The target was a Bacillota protein containing a Phage-Barnase-EndoU-ColicinE5/D-RelE like nuclease 4 domain, and the binder was a nanobody. All structures and effects on binding described here came from computational prediction, not from laboratory tests.

Target sequence: MVEQSFKERVRLKLMNCAVLYYELLVQKDYLIFSREFKYQKYYIVSAFEDNFLHLTGVHTNLQAKNFFEKCYQKTLEDGDFEINDKSQKGSVRRKMSVLENAIQIFSSEAIVVEENFNKNRISCSFASSDKVCTIGFTKTKLAKPQTILKGYQLHDEVKVDLILSRNKGETDFQTVVYNTLDMTLEECMELIKTK

Starting nanobody: QVQLQESGGGSVQAGGSLRLSCVASGSIEDFFFLDWYRQAPGKQRELVAGIFGKSKTRYGDFVKGRFTISRDNAKNTVYLQMDSLKPEDTAVYYCAAYNLSETEPKLNYWGHGTQVTVSS

Predicted structure:
Amino acid sequence: MVEQSFKERVRLKLMNCAVLYYELLVQKDYLIFSREFKYQKYYIVSAFEDNFLHLTGVHTNLQAKNFFEKCYQKTLEDGDFEINDKSQKGSVRRKMSVLENAIQIFSSEAIVVEENFNKNRISCSFASSDKVCTIGFTKTKLAKPQTILKGYQLHDEVKVDLILSRNKGETDFQTVVYNTLDMTLEECMELIKTK
Amino acid sequence: QVQLQESGGGSVQAGGSLRLSCVASGSIEDFFFLDWYRQAPGKQRELVAGIFGKSKTRYGDFVKGRFTISRDNAKNTVYLQMDSLKPEDTAVYYCAAYNLSETEPKLNYWGHGTQVTVSS
Repeated sequence: MVEQSFKERVRLKLMNCAVLYYELLVQKDYLIFSREFKYQKYYIVSAFEDNFLHLTGVHTNLQAKNFFEKCYQKTLEDGDFEINDKSQKGSVRRKMSVLENAIQIFSSEAIVVEENFNKNRISCSFASSDKVCTIGFTKTKLAKPQTILKGYQLHDEVKVDLILSRNKGETDFQTVVYNTLDMTLEECMELIKTK
Repeated sequence: QVQLQESGGGSVQAGGSLRLSCVASGSIEDFFFLDWYRQAPGKQRELVAGIFGKSKTRYGDFVKGRFTISRDNAKNTVYLQMDSLKPEDTAVYYCAAYNLSETEPKLNYWGHGTQVTVSS
């Protein structure tokens, strides 16, 4: 039995998470490196406002960017989105339970990565997990958040050695977010150089 | 395709020493990381020691000055000198190398492992 309060709880969660999503993922790019990676030297995540909707599991007639803007501005109304059936409601419930953790994945000391992640007919370049949630990222050069799953869903993970960030629009990754290698910033930048 | 072959494992009494060797089938100068990992039964694989850059080394916290990693580029060999061995050091030890080549389709290489057993 689902009360009207479930949809209201989702609405409030979406708006609070949109603020965090903007701050942590829209304003910054992240570079993830592990010496255990087999297929790419590193992965770059560059999320935008219109990548938020896909993580939520709700349906809307709004364009994805406009949906995000209403969430961010705290102006999302009950009529702006739908949770249409029992199956979708279950999915939305699971996603809402981990959305805040997923947004903060690159701040986790427990982060692991699996390359070439495939689950539920979704194919991802890589997925990250912190034992609470799993996030898959698109197969583009600048990867986008594509899907979130409740719980640990990886089967062949490796530990992350280095995470760097840059402000959106910048070229160089000069902020160290996570560094298990005890490398200086100069060494980190040398490691990630491309030719 | 580079192949890594470990040797030098075996059984030793606590307090003893072993020297592990890892011979590569090609030049080790092309690798940005040259590492030793270990894995004990029921535990996750953990870094023991690594070389990166020209001469920088790092060690797992549990090493506490007892092990020394080194390399001989002319012999394409990486060494792990293990002194003051403890029963807790019992594990399979793996050599690993990480290549930064933009043209190489595979970036990491692993040996098959060598068993180290330390008796109390």

Residues are numbered sequentially along each chain, without an antibody numbering scheme. The site on the target comprised the strand residue F33, the loop from S34 to K41, E157, the loop from L181 to T184, the helical residues E187, E190 and L191, and the tail from K193 to K195. The starting nanobody, which could not be placed reliably on the target, served as the first lead.

## Trial 1: F32V

Set against the current lead, the F32V variant was predicted to be a weaker binder. The replacement exchanged an aromatic ring in CDR1 for a small branched side chain. Neither design had a dependable pose, so contacts could not explain the decline.

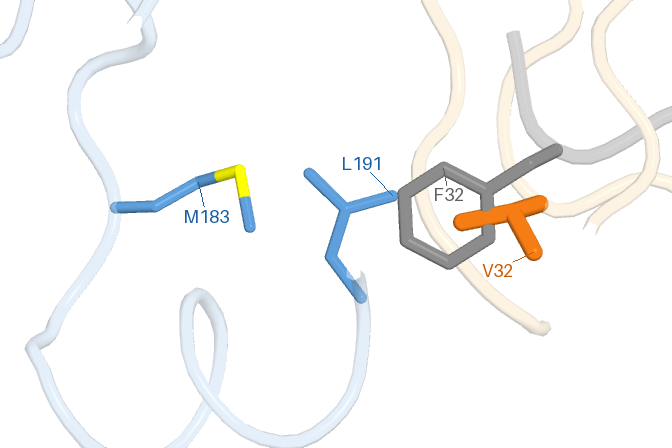
F32V near target M183 and L191, with the old side chain in gray, the new one in orange and target residues in blue. These views use one predicted model apiece and draw its polar contacts as dashes; the text goes by what most predictions agree on, which may be fewer bonds.

## Trial 2: N108D

Modelling N108D suggested poorer binding. It turned a neutral amide in CDR3 into an acid of similar size, but the placement remained uncertain and offered no explanation.

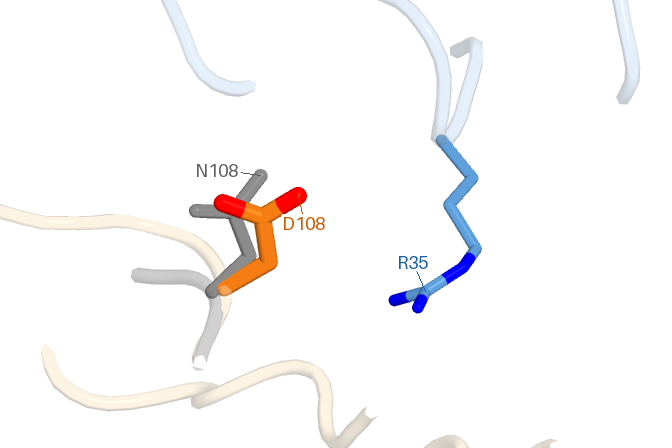
N108D near target R35, with the old binder overlaid on the new pose.

## Trial 3: E102Y

Relative to the current lead, E102Y made the nanobody a poorer predicted binder. An aromatic ring in place of this CDR3 acid again left the complex ill defined, and the starting sequence was retained.

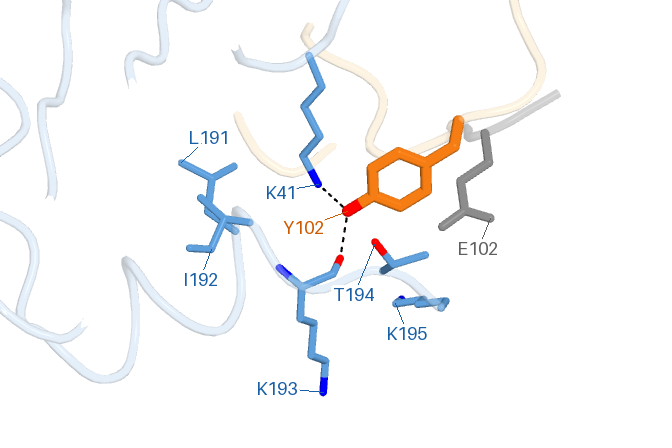
E102Y with target K41, L191 and the residues through K195.

## Trial 4: R58D

Predicted binding after R58D improved greatly, and the variant became the current lead. The nanobody now adopted a well-defined pose, in which D58 of CDR2 formed a salt bridge with target R35. The original arginine would probably have repelled R35, so reversing the charge plausibly turned repulsion into attraction. This gain came despite the nearby negative charge of target D161.

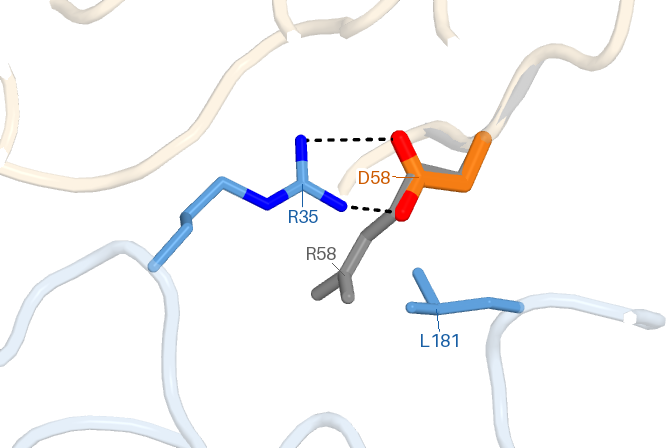
R58D with target R35 and L181, the old binder overlaid on the new pose.

## Trial 5: F32L

F32L was computed to be unfavorable for binding and was dropped. The CDR1 phenylalanine had rested against target M183 and L191, whereas leucine reached only L191. Binder K56 also lost M183, and new contacts from binder Y98, L100 and L107 did not compensate. Together with F32V, this suggested that a broad ring covered the hydrophobic patch better than a smaller aliphatic group.

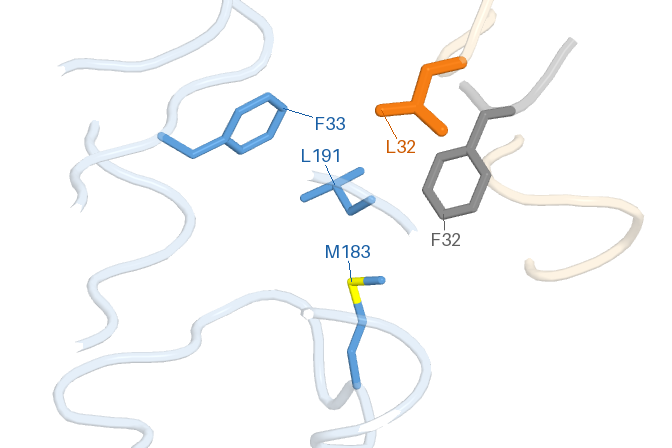
F32L with target F33, M183 and L191.

## Trial 6: K56L

The K56L variant was predicted to be a much weaker binder than the current lead. In CDR2, K56 had lain along target D182 and M183 and formed a salt bridge with E187. With leucine, the model no longer settled on a pose, probably because a nonpolar side chain could not pair with this acidic surface.

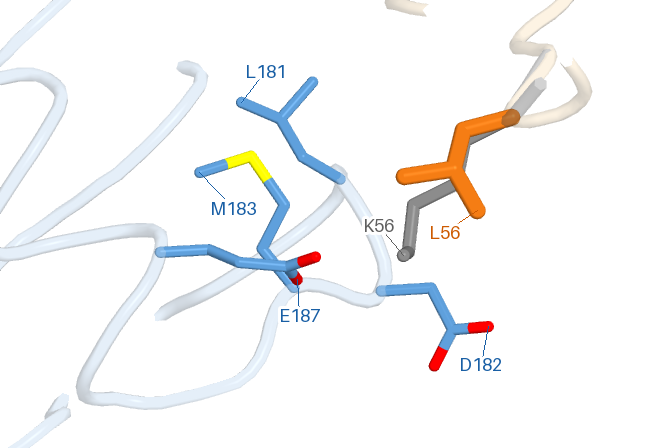
K56L overlaid on the earlier pose, with target L181, D182, M183 and E187.

## Trial 7: F33D+G50V+F52Y

Set against the current lead, F33D+G50V+F52Y gave a far weaker predicted binder, with no reliable placement. Binder F33, in CDR1, had nestled among target F33, R35, L181 and L191. In CDR2, G50 had grazed target R35, and F52 had covered L181 and M183. The replacements added charge, bulk and a hydroxyl group to a largely hydrophobic contact, but their individual effects could not be separated.

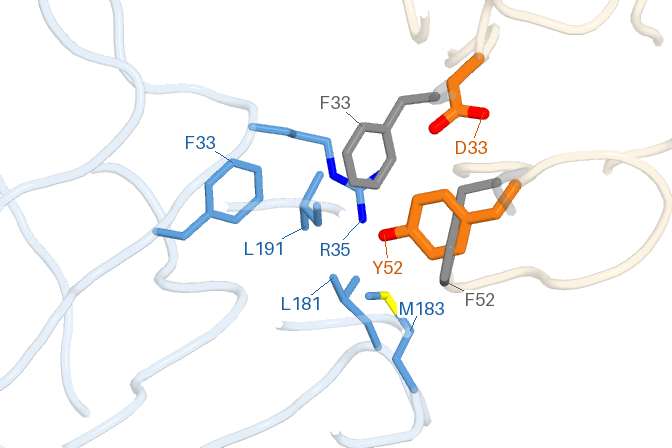
F33D and F52Y overlaid on the earlier pose, with target F33, R35, L181, M183 and L191.

## Trial 8: K56W

Modelling K56W suggested much poorer binding. Like leucine, tryptophan removed the salt bridge to target E187 and left the pose undefined. That two nonpolar side chains of different size fared alike pointed to the lost positive charge as the likely cause.

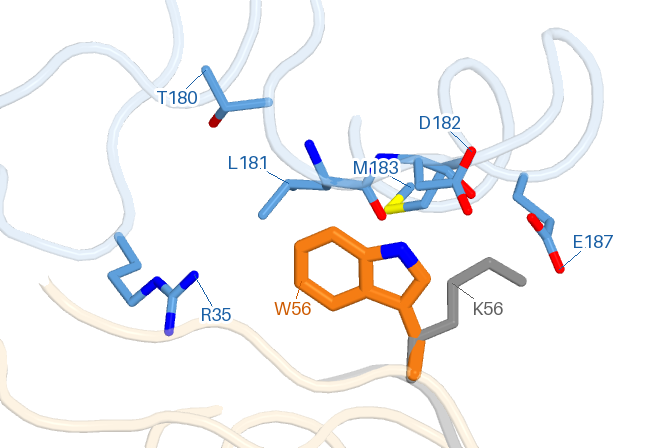
K56W overlaid on the earlier pose, with target R35, T180 to M183, and E187.

## Trial 9: D58E+N99W+K106W

Relative to the current lead, D58E+N99W+K106W left predicted binding about the same, and the replacements were not kept. Binder E58 preserved the salt bridge to target R35 and also reached L181. In CDR3, N99 had brushed target K195 and K106 had leaned on K38, but neither tryptophan found a lasting partner. Nearby, binder Y98 and L100 gained contacts, while K56 lost one. Either acid appeared workable at position 58, although opposing effects might have cancelled.

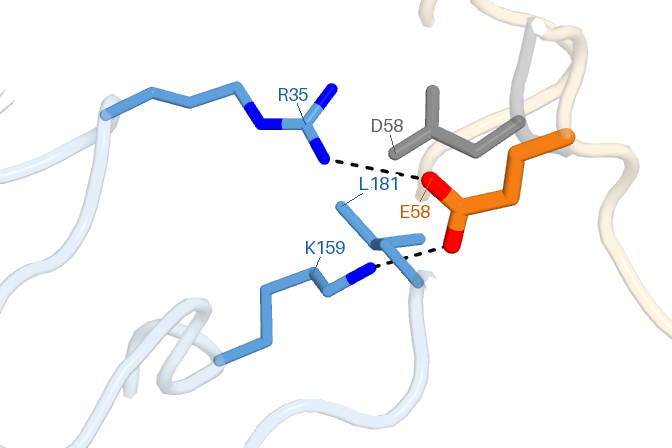
D58E with target R35, K159 and L181.

## Trial 10: L107F

Predicted binding after L107F improved, and this variant became the current lead. The CDR3 leucine had made only glancing contact with target R35, whereas phenylalanine lay along the target loop from F37 to K41. Its flat ring probably offered more surface to the aromatic residues and long side chains there.

The pose also shifted, bringing binder L47 against target R35, D58 against L181 and Y98 against F33, while binder K56 lost contact with M183. Part of the benefit may therefore have come from the new seating.

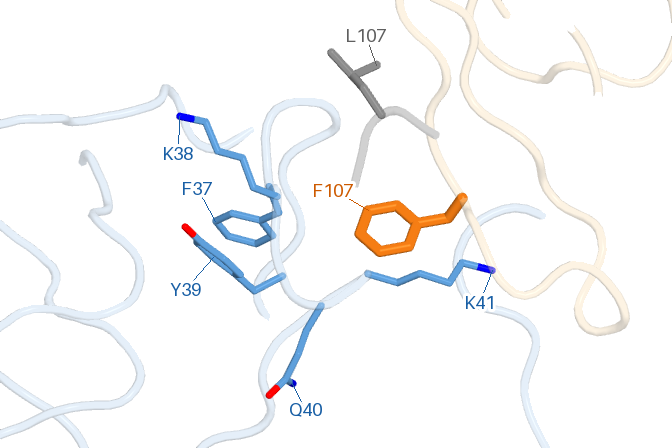
L107F with target F37 to K41, the old binder overlaid on the new pose.

## Trial 11: F33D

F33D alone was computed to be highly unfavorable for binding, and the pose became uncertain. The binder's ring had filled the space among target F33, R35, L181 and L191. Aspartate presumably left that space partly empty and placed a charge among hydrophobic groups, a cost that neighboring R35 did not offset. This replacement could have accounted for the loss in trial 7, leaving the effects of G50V and F52Y unknown.

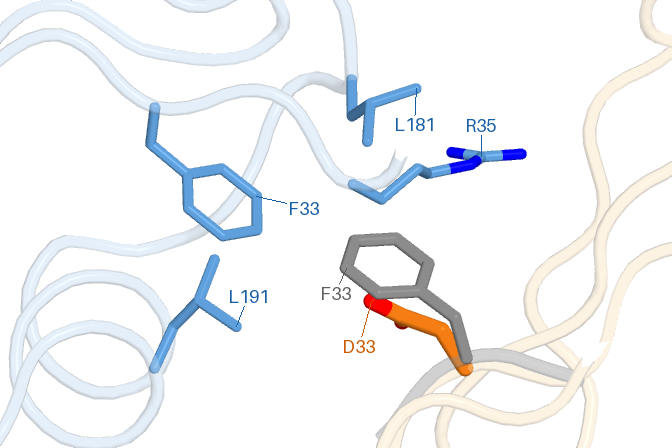
F33D overlaid on the earlier pose, with target F33, R35, L181 and L191.

## Trial 12: K56R

The K56R variant was predicted to bind about as well as the current lead and was not adopted. Arginine kept lysine's salt bridge to target E187 and its hydrogen bond to the D182 backbone, and added one to the L181 backbone. Elsewhere, binder N108 gained a hydrogen bond to the target R35 backbone, while F107 lost touch with target Y39. Unlike leucine and tryptophan, arginine was tolerated, supporting the inference that position 56 needed a positive charge.

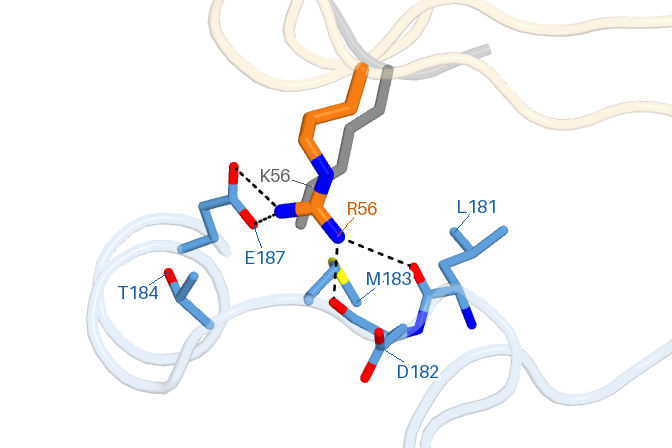
K56R with target L181 to T184 and E187.

## Trial 13: F33D+D58Y+Y98W

Set against the current lead, the F33D+D58Y+Y98W variant was a far weaker predicted binder and lacked a stable placement. It removed both the binder's F33 ring and the D58 salt bridge to target R35. It also enlarged Y98 of CDR3, which had contacted target F33, R35, K41 and L191. Because F33D alone had caused a large loss, little could be concluded about the other replacements.

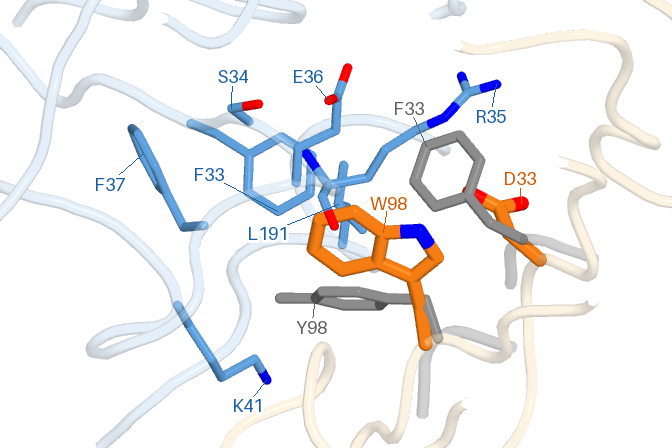
Y98W and F33D overlaid on the earlier pose, with target F33 to F37, K41 and L191.

## Trial 14: F52L

Modelling F52L suggested poorer binding, and the replacement was discarded. Leucine in CDR2 still touched target L181 and M183, as phenylalanine had. However, binder D58 lost contact with target L181, and binder L100 with target E190. The smaller side chain may have supported the surrounding interface less well, even with the same partners.

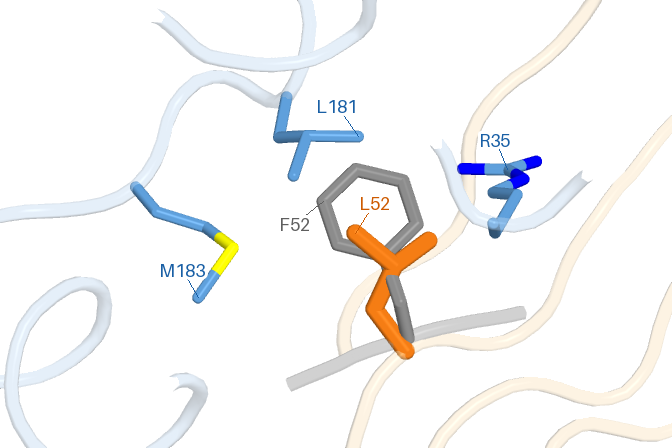
F52L with target R35, L181 and M183.

## Trial 15: E102P

Relative to the current lead, E102P gave an equivalent predicted binder and was not carried forward. The CDR3 glutamate had rested on target T194, which proline only skimmed. Neither the charge nor that contact with the target's tail appeared to contribute much in this design.

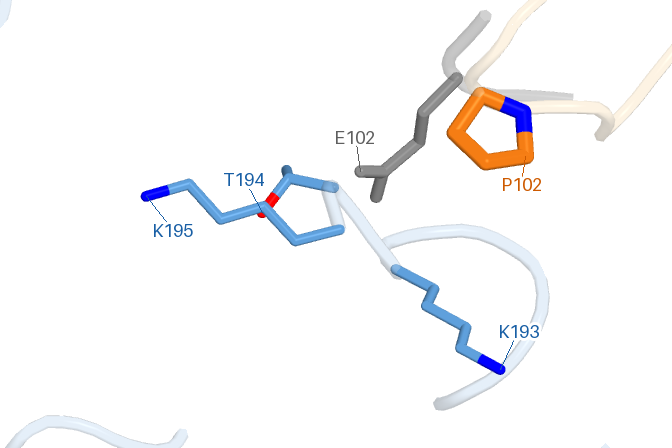
E102P with target K193, T194 and K195.

## Trial 16: G53N+K56R+T57Y

Predicted binding after G53N+K56R+T57Y improved, and all three CDR2 replacements were kept. Where glycine had scarcely reached target E187, N53 lay against it and formed a hydrogen bond. Binder R56 retained the E187 salt bridge and the hydrogen bond to the D182 backbone, while Y57, like threonine, had no persistent target contact. Elsewhere, binder D35 gained contact with target R35, and binder F32 lost M183.

Since K56R alone had been neutral, the amide of N53 was a plausible source of the gain. It was never tested alone, however, and an indirect effect of Y57 remained possible.

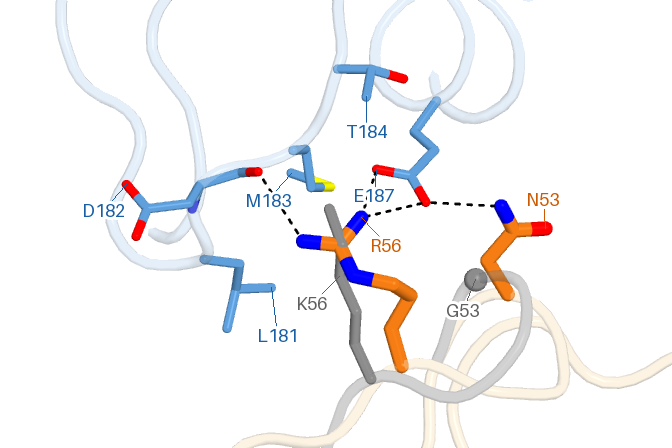
K56R and G53N with target L181 to T184 and E187.

## The resulting design and what the target favored

The best design overall carried G53N+K56R+T57Y+R58D+L107F. It had a confidently modelled interface and was predicted to bind far better than the starting nanobody.

Final nanobody: QVQLQESGGGSVQAGGSLRLSCVASGSIEDFFFLDWYRQAPGKQRELVAGIFNKSRYDYGDFVKGRFTISRDNAKNTVYLQMDSLKPEDTAVYYCAAYNLSETEPKFNYWGHGTQVTVSS

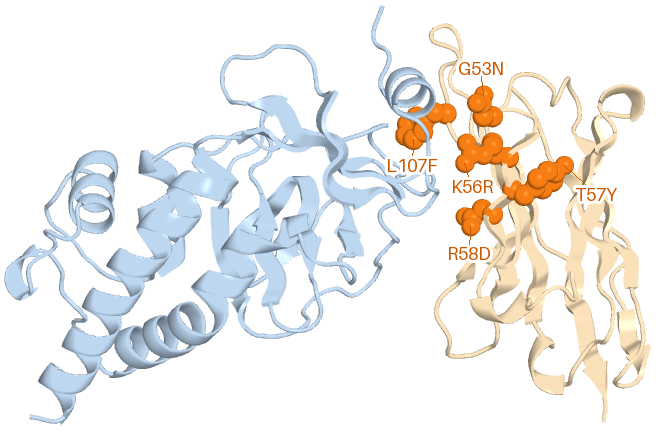
The final complex, with the target in pale blue, the binder in pale orange and side chains that differ from the start as orange spheres.

The predictions favored an aromatic center flanked by complementary charges. Phenylalanines at binder positions 32, 33 and 52, together with Y98, covered the hydrophobic surface around target F33, L181 and L191. Another phenylalanine, at position 107, suited the target loop from F37 to K41.

Target R35 favored an acid at binder position 58, and in the final model it also formed a salt bridge with binder D35. Target E187 favored lysine or arginine at position 56, and possibly a hydrogen-bond donor at 53. Framework R45 paired with target E36, although that position was never varied.

The predictions argued against arginine at binder position 58, nonpolar residues at 56, aspartate at 33, and smaller aliphatic side chains at 32 or 52. Tryptophans at 99 and 106, tried together, and proline at 102 offered no evident predicted benefit.